# Substitutions in an antibody Fv modelled against an 8-oxo-dGTP diphosphatase

A loop glutamate, approached by several antibody side chains at once, was the most distinctive residue of this site on 8-oxo-dGTP diphosphatase from Candidatus Komeilibacteria. All structures were modelled, and every statement about binding is a prediction drawn from those models rather than a measurement.

Target sequence, possibly a single domain: MIEHETAQIGQKALILRNGKCLVLEGAAQPGTWDLPGGRINQGENPETALHRELQEELGIKKCTVGETFFYDLWYRPNKTTICLVASFVDIDREDFLMSHEHLQYAWITKEELKNYEFFTPIMSTMIQRAFEYHESKNNGN

Starting Fv: VH: EVQLVQSGAEVKKPGSSVKVSCKASGYTDTSNVIHWVRQAPGQGLEWIGYISLKKGFAKYAQKFQGRVTLTSDKSTSTAYMELSSLRSEDTAVYYCARISGTKRGFDVWGQGTTVTVSS VL: DIQMTQSPSSLSASVGDRVTITCRASEHVDDFVSWYQQKPGKVPKLLIYNAKKLAEGVPSRFSGSGSGTDFTLTISSLQPEDVATYYCQHRFDVPFTFGQGTRLEIK

Computed backbone of the complex, before any changes:
Amino acid sequence: MIEHETAQIGQKALILRNGKCLVLEGAAQPGTWDLPGGRINQGENPETALHRELQEELGIKKCTVGETFFYDLWYRPNKTTICLVASFVDIDREDFLMSHEHLQYAWITKEELKNYEFFTPIMSTMIQRAFEYHESKNNGN
Amino acid sequence: EVQLVQSGAEVKKPGSSVKVSCKASGYTDTSNVIHWVRQAPGQGLEWIGYISLKKGFAKYAQKFQGRVTLTSDKSTSTAYMELSSLRSEDTAVYYCARISGTKRGFDVWGQGTTVTVSS
Amino acid sequence: DIQMTQSPSSLSASVGDRVTITCRASEHVDDFVSWYQQKPGKVPKLLIYNAKKLAEGVPSRFSGSGSGTDFTLTISSLQPEDVATYYCQHRFDVPFTFGQGTRLEIK
Repeated sequence: MIEHETAQIGQKALILRNGKCLVLEGAAQPGTWDLPGGRINQGENPETALHRELQEELGIKKCTVGETFFYDLWYRPNKTTICLVASFVDIDREDFLMSHEHLQYAWITKEELKNYEFFTPIMSTMIQRAFEYHESKNNGN
Repeated sequence: EVQLVQSGAEVKKPGSSVKVSCKASGYTDTSNVIHWVRQAPGQGLEWIGYISLKKGFAKYAQKFQGRVTLTSDKSTSTAYMELSSLRSEDTAVYYCARISGTKRGFDVWGQGTTVTVSS
Repeated sequence: DIQMTQSPSSLSASVGDRVTITCRASEHVDDFVSWYQQKPGKVPKLLIYNAKKLAEGVPSRFSGSGSGTDFTLTISSLQPEDVATYYCQHRFDVPFTFGQGTRLEIK
């Protein structure tokens, strides 16, 4: 019998500006960082869900959600598997209104990425690939 | 370089309060959170809570909820731990600690502040 | 809350012995586990972070292993200066609880 995977969907926003990526420090795990975003509610449209999360976490009212860039499965023993799905997001403002779920934000460079611990190494991989993608686009690739 | 320097030893009576300070120097963008840990004589390490120096947000272990208040003064990079309704079992060394940006464990510790609660 | 249970609570060993201390988390904590050494009268010192990574300046006879719920600190050849109490700690979710400690002595 073929057994199929099940997962909740966690969407992440890759927000890159001026060679830096936006990351958030979690209040439940100080010292551990995350990308903006969150889980899709049952029956919720994915783009609507990502807009909702960005407004809740950062107070962002206007953004443009790009196509899916990266996904992977975050297997968690004794917890629901999360399919992490990342898209590039363009924002119009950087004067964020942070929720209490996060202690602070940071704009990090590709070189600084090694200084940050994420909830899963999948997020480090997404961010690394996001920097590489932007570098190839800027070089006319 | 990051250092944590704590206020001096305190002797207190049961029912009173104590306030311990922890001054941070050499701060980096990747860490402005101060953790508090205590150790009763002959006992192990016990996590109390943390405070963000930048935001003033604090979280506490449930055991200390209602008796501990963590505060900060961003202008002096100082965290404070206030413990109220002191009991003899609160006699301990109280440490502040932090994670430096690249180490990912409590790699910087204050020197400790001894609080003695006796009649 | 996630509890960390260390074993043994104390042990005695001879110089040169291989020493193993274990730590079990009540829930899966990935590799977000640190090990600390505390000598009498001193502040704790970070030995191992992220389960396996050796902190700066720590002798190579110290090593860590494990992932998920079961973690081990190993001293490959015990030295006299290793007399201390050892603690594990998780950083998976607040509260960042410690194990109860393992007191290590030389025979």

Antibody residues are labelled HC (heavy chain) or LC (light chain), and unlabelled residues belong to the target. Numbering is sequential along each chain. Each variant was compared with the parent sequence, meaning the best design up to that point.

At the start, that glutamate, Glu117, formed a salt bridge with LC Arg91 and a hydrogen bond with LC Asn50, and lay against HC Arg104 and LC Phe32. CDR-L3 and HC Tyr50 held the loop from Ala27 to Pro30, while CDR-H2 covered His100 and Leu103.

## 1. HC p.Arg104His and LC p.Phe96Leu

This variant scored far below the parent sequence. HC Arg104 in CDR-H3 had rested against Glu117, and LC Phe96 in CDR-L3 against Gln29 and Pro30, but the variant could not be placed reliably on the target. Histidine is shorter than arginine and mostly neutral, and leucine offers less surface than phenylalanine, so either substitution could have been responsible.

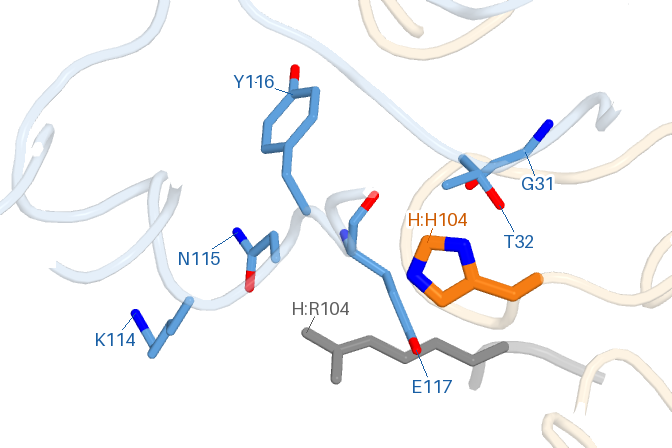
HC p.Arg104His near Asn115, Tyr116 and Glu117, with the old side chain gray, the new one orange and target residues blue. The close-ups each come from a single predicted structure, whose polar contacts are dashed; the text counts only contacts that most of the models share.

## 2. HC p.Phe57Leu

Leucine at this CDR-H2 position was expected to enhance affinity, and the variant became the parent sequence. The phenylalanine had contacted His100 and Leu103. Leucine kept only the Leu103 contact, while HC Lys54 gained one with Gln104. A smaller hydrophobic side chain may have let the loop settle more comfortably against this strand.

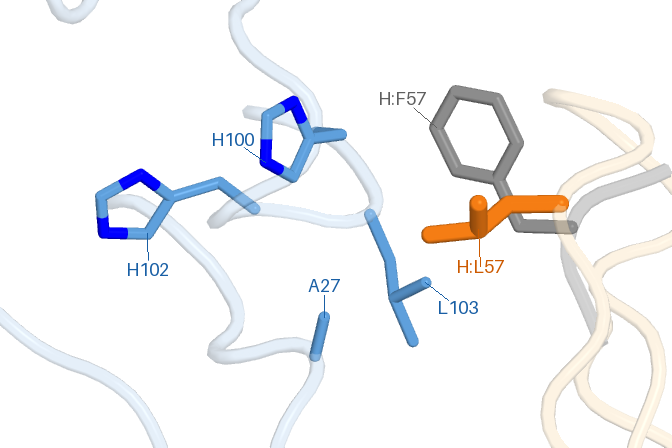
HC p.Phe57Leu beside Ala27, His100, His102 and Leu103.

## 3. LC p.Val94Leu

The variant scored level with the parent sequence and was not retained. LC Val94 in CDR-L3 had touched Ala28 and Pro30 and shared a main-chain hydrogen bond with Ala28; leucine preserved only the packing against Ala28. HC Arg104 gained a hydrogen bond to the Asn115 backbone and contact with Tyr116, whereas HC Lys54 and HC Leu57 lost contact with Gln104 and Leu103, respectively. These gains and losses apparently cancelled.

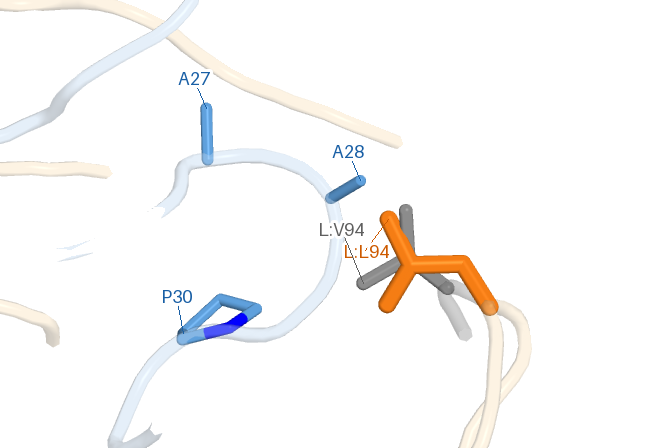
LC p.Val94Leu beside Ala27, Ala28 and Pro30.

## 4. LC p.Val94Ile

Isoleucine was expected to reduce affinity sharply. No dependable complex emerged to replace the contacts of LC Val94 with Ala28 and Pro30. Isoleucine adds just one carbon to valine and is the same size as the tolerated leucine, so bulk alone was an unlikely cause, and the contacts left the result unexplained.

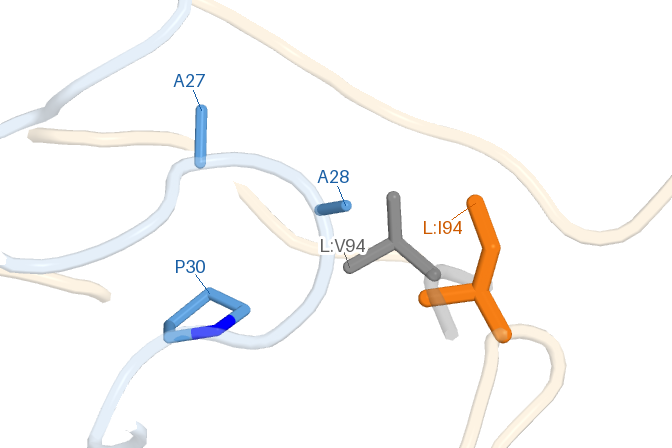
LC p.Val94Ile with Ala27, Ala28 and Pro30.

## 5. HC p.Tyr50Thr and LC p.Asn50Trp

Together these substitutions scored far below the parent sequence. HC Tyr50 in CDR-H2 had hydrogen-bonded to the Ala27 backbone and lain against Pro30 and Leu103, and LC Asn50 in CDR-L2 had hydrogen-bonded to Glu117. The variant's binding mode was uncertain. Threonine was probably too short to replace the tyrosine, and tryptophan may have crowded the glutamate, but their effects could not be separated.

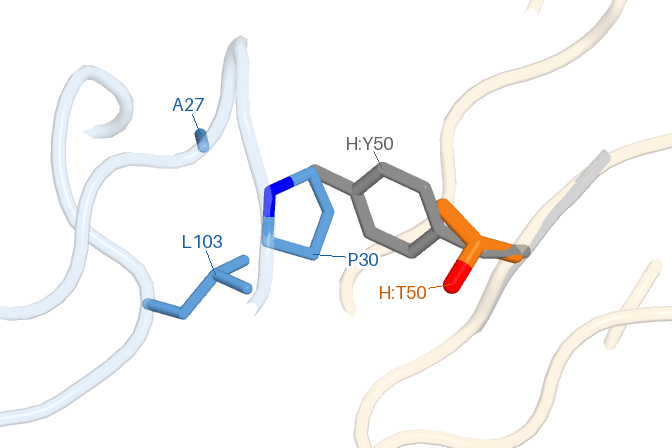
HC p.Tyr50Thr near Ala27, Pro30 and Leu103, with the variant laid onto the pose of the parent sequence.

## 6. HC p.Gly101Asp

A large reduction in affinity was expected from this CDR-H3 substitution. The glycine had only grazed Asn115 and Tyr116, yet aspartate left the complex without a credible arrangement. The loop may have needed the backbone freedom of glycine, or a new carboxylate may have been unwelcome in the region of Glu117.

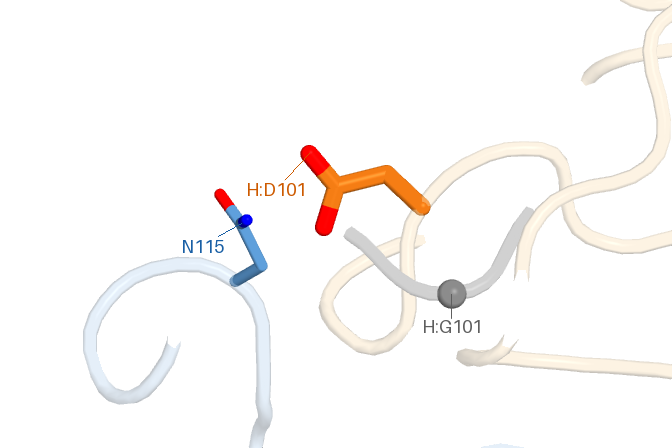
HC p.Gly101Asp next to Asn115.

## 7. LC p.Val94Lys and LC p.Phe96Tyr

This CDR-L3 pair scored far below the parent sequence. The original residues had together covered Ala28, Gln29 and Pro30, and no trustworthy model of the new interface was obtained. A charge or a hydroxyl group could have been costly to bury against alanine and proline, although neither substitution was tested alone.

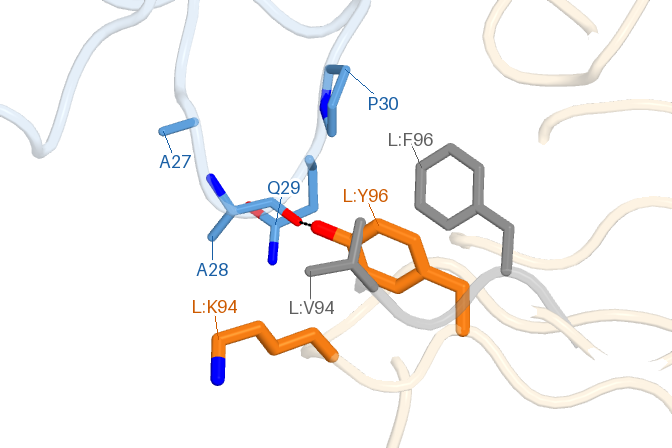
LC p.Val94Lys and LC p.Phe96Tyr along Ala27, Ala28, Gln29 and Pro30.

## 8. HC p.Ile99Phe and LC p.Arg91Tyr

The combination was expected to reduce affinity. HC position 99 in CDR-H3 made only marginal contact with Pro30, whether as isoleucine or phenylalanine. In CDR-L3, LC Arg91 had supplied the salt bridge to Glu117 and a hydrogen bond from its backbone to Gln29, whereas tyrosine merely brushed Gln29. Losing those bonds was the likelier cause, though a contribution from the HC substitution remained possible.

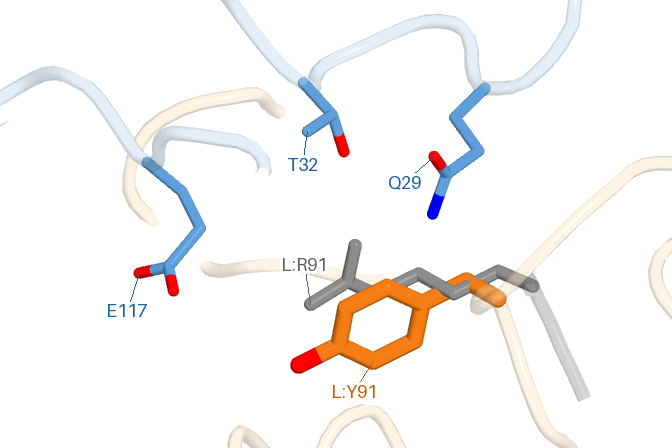
LC p.Arg91Tyr near Gln29, Thr32 and Glu117.

## 9. LC p.Phe92Tyr

Expected affinity was essentially unchanged, and the parent sequence was kept. This CDR-L3 residue still bonded to Gln29 through its backbone, and the tyrosine added a hydrogen bond to Lys79, while HC Lys54 lost contact with Gln104. The new bond brought no net benefit, perhaps because water could satisfy the same polar groups.

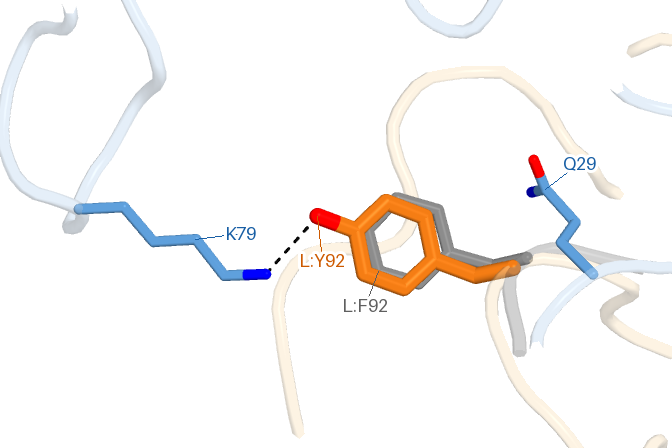
LC p.Phe92Tyr beside Gln29 and Lys79.

## 10. HC p.Lys59Gln

Glutamine at this CDR-H2 position scored below the parent sequence. The lysine had lain against Ala27, but glutamine only skimmed Ala27 and Ala28, and LC Val94 lost its contact with Pro30. The long aliphatic stem of lysine probably served as a packing surface that the shorter amide could not reproduce.

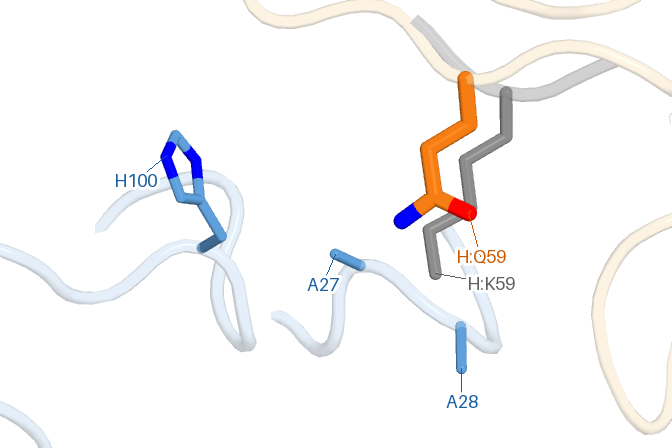
HC p.Lys59Gln near Ala27, Ala28 and His100.

## 11. HC p.Tyr50Met

Methionine was expected to reduce affinity greatly, and the variant found no convincing position on the target. Although hydrophobic, it had neither a hydroxyl for the Ala27 backbone nor a flat ring to set against Pro30 and Leu103. Threonine in variant 5 had also lacked the ring and the reach of tyrosine, suggesting that this CDR-H2 position depended on that combination.

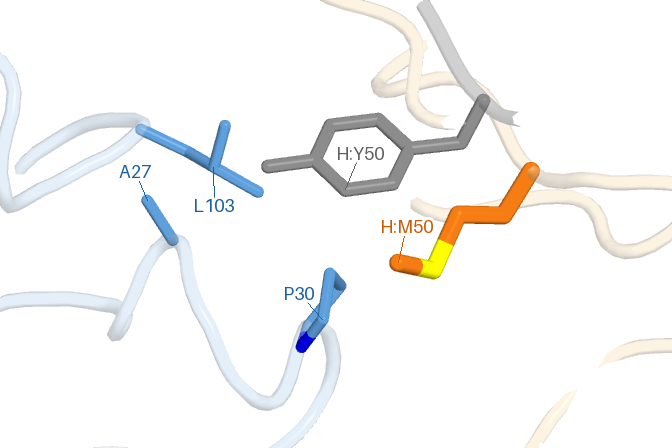
HC p.Tyr50Met among Ala27, Pro30 and Leu103.

## 12. HC p.Lys103Asp

This charge reversal in CDR-H3 scored far below the parent sequence. The lysine had made no consistent contact with the target, so no lost contact explained why the complex could no longer be modelled with confidence. As in variant 6, aspartate may have been repelled by Glu117 or may have altered the shape of the loop.

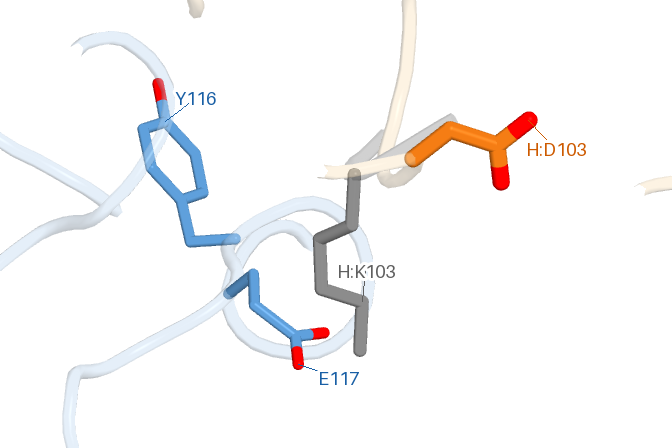
HC p.Lys103Asp in the vicinity of Tyr116 and Glu117.

## 13. LC p.Asp93Glu and LC p.Phe96Trp

These CDR-L3 substitutions were expected to enhance affinity greatly, and both entered the parent sequence. LC Asp93 had lightly touched Ala28, and the longer glutamate extended this faint contact to Gln29 and Lys79. LC Trp96 rested on Pro30 without the Gln29 contact of the phenylalanine. HC Arg104 gained a hydrogen bond to the Asn115 backbone, but HC His35 left Pro30, and the backbones of LC Arg91 and LC Phe92 lost their bonds to Gln29.

A broader ring against proline and an acid nearer Lys79 were both plausible advantages. Neither was isolated, however, and the contacts did not account for the size of the gain.

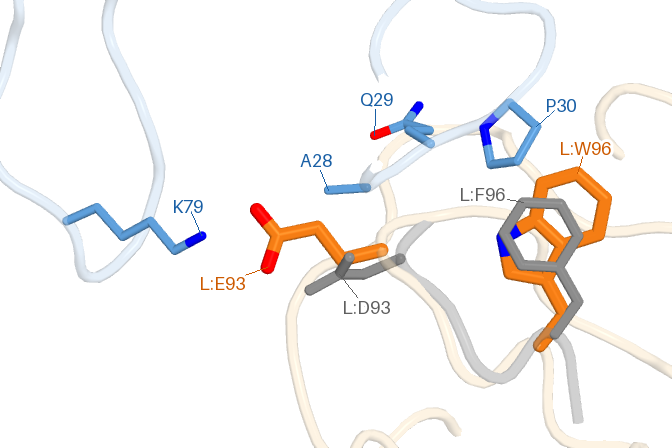
LC p.Asp93Glu and LC p.Phe96Trp with Ala28, Gln29, Pro30 and Lys79.

## 14. LC p.Arg91Lys

The lysine variant scored far below the new parent sequence. Despite keeping the positive charge, this CDR-L3 residue lost its salt bridge to Glu117 and made only slight contact with Gln29. LC Phe32 also lost contact with Glu117. HC Arg104 took up a salt bridge with the glutamate and moved its hydrogen bond from the backbone of Asn115 to that of Phe118, while LC Trp96 gained contact with Gln29, but these changes did not compensate. Since tyrosine had also lost the bridge, the reach and forked guanidinium group of arginine appeared to matter more than charge alone.

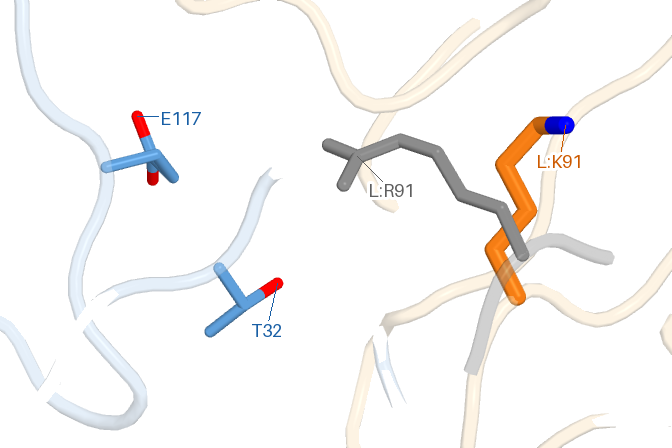
LC p.Arg91Lys near Thr32 and Glu117.

## 15. HC p.Arg104Tyr

Tyrosine in CDR-H3 was expected to reduce affinity. Like arginine, it lay against Glu117 and bonded to the Asn115 backbone, and it added a hydrogen bond to the Glu117 backbone. LC Arg91 gained a bond to Thr32 and LC Trp96 a contact with Gln29, but HC Lys59 parted from Ala27 and LC Val94 from Pro30. That lost packing, or the missing positive charge near Glu117, may have outweighed the extra bonds. Histidine in variant 1 would also have removed most of this charge.

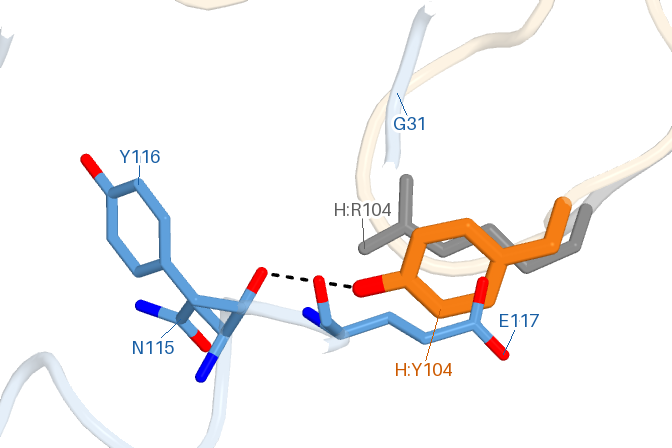
HC p.Arg104Tyr beside Gly31, Asn115, Tyr116 and Glu117.

## 16. HC p.Val33Asn

Asparagine in CDR-H1 scored above the parent sequence and was retained. It exchanged the packing of valine against Pro30 for a hydrogen bond to Glu25. In addition, HC Ser52 came against Leu103 and HC Arg104 formed a salt bridge with Glu117. An amide probably suited the neighbouring carboxylate better than valine did, while other residues still covered Pro30.

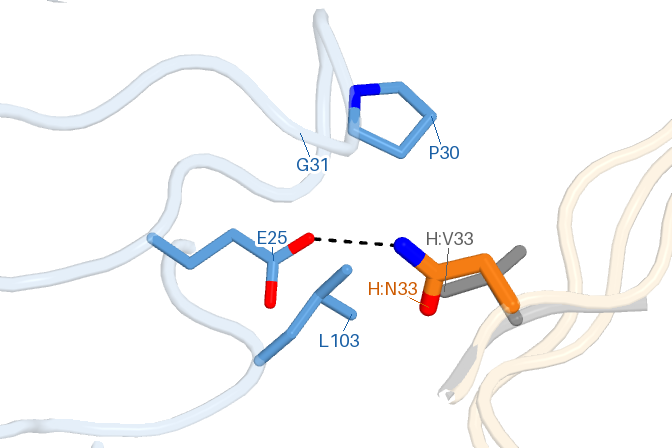
HC p.Val33Asn among Glu25, Pro30, Gly31 and Leu103.

## Final design and requirements of the site

Variant 16 was the best design overall. It carried HC p.Val33Asn, HC p.Phe57Leu, LC p.Asp93Glu and LC p.Phe96Trp, and scored far above the starting Fv with a confidently predicted interface.

Final Fv: VH: EVQLVQSGAEVKKPGSSVKVSCKASGYTDTSNNIHWVRQAPGQGLEWIGYISLKKGLAKYAQKFQGRVTLTSDKSTSTAYMELSSLRSEDTAVYYCARISGTKRGFDVWGQGTTVTVSS VL: DIQMTQSPSSLSASVGDRVTITCRASEHVDDFVSWYQQKPGKVPKLLIYNAKKLAEGVPSRFSGSGSGTDFTLTISSLQPEDVATYYCQHRFEVPWTFGQGTRLEIK

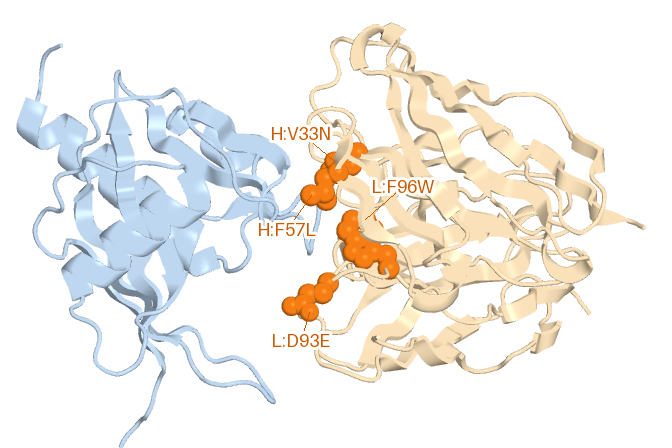
The whole final complex, with the target pale blue, the Fv pale orange and the side chains that differ from the start shown as orange spheres.

In this model, LC Glu93 formed a salt bridge with Lys79, and HC Lys55 bonded to the backbones of Ser99 and His102. HC Leu57 touched His100 as well as Leu103, and the LC Arg91 backbone bond to Gln29 was restored.

The predictions favored arginines at LC 91 and HC 104 around Glu117, supported by the hydrogen bond from LC Asn50. The loop from Ala27 to Pro30 was best served by tyrosine at HC 50, lysine at HC 59 and valine at LC 94, where leucine was also tolerated. Tryptophan at LC 96 and glutamate at LC 93 were favored as a pair. Elsewhere, the models preferred leucine at HC 57 against Leu103 and an amide at HC 33 facing Glu25.

They argued against aspartate at HC 101 or HC 103, loss of the HC 50 tyrosine, and even the conservative changes to lysine at LC 91 or isoleucine at LC 94. An added hydrogen bond was not enough by itself to raise predicted affinity, and the favored design kept both the charge pairing at Glu117 and the packing around Pro30.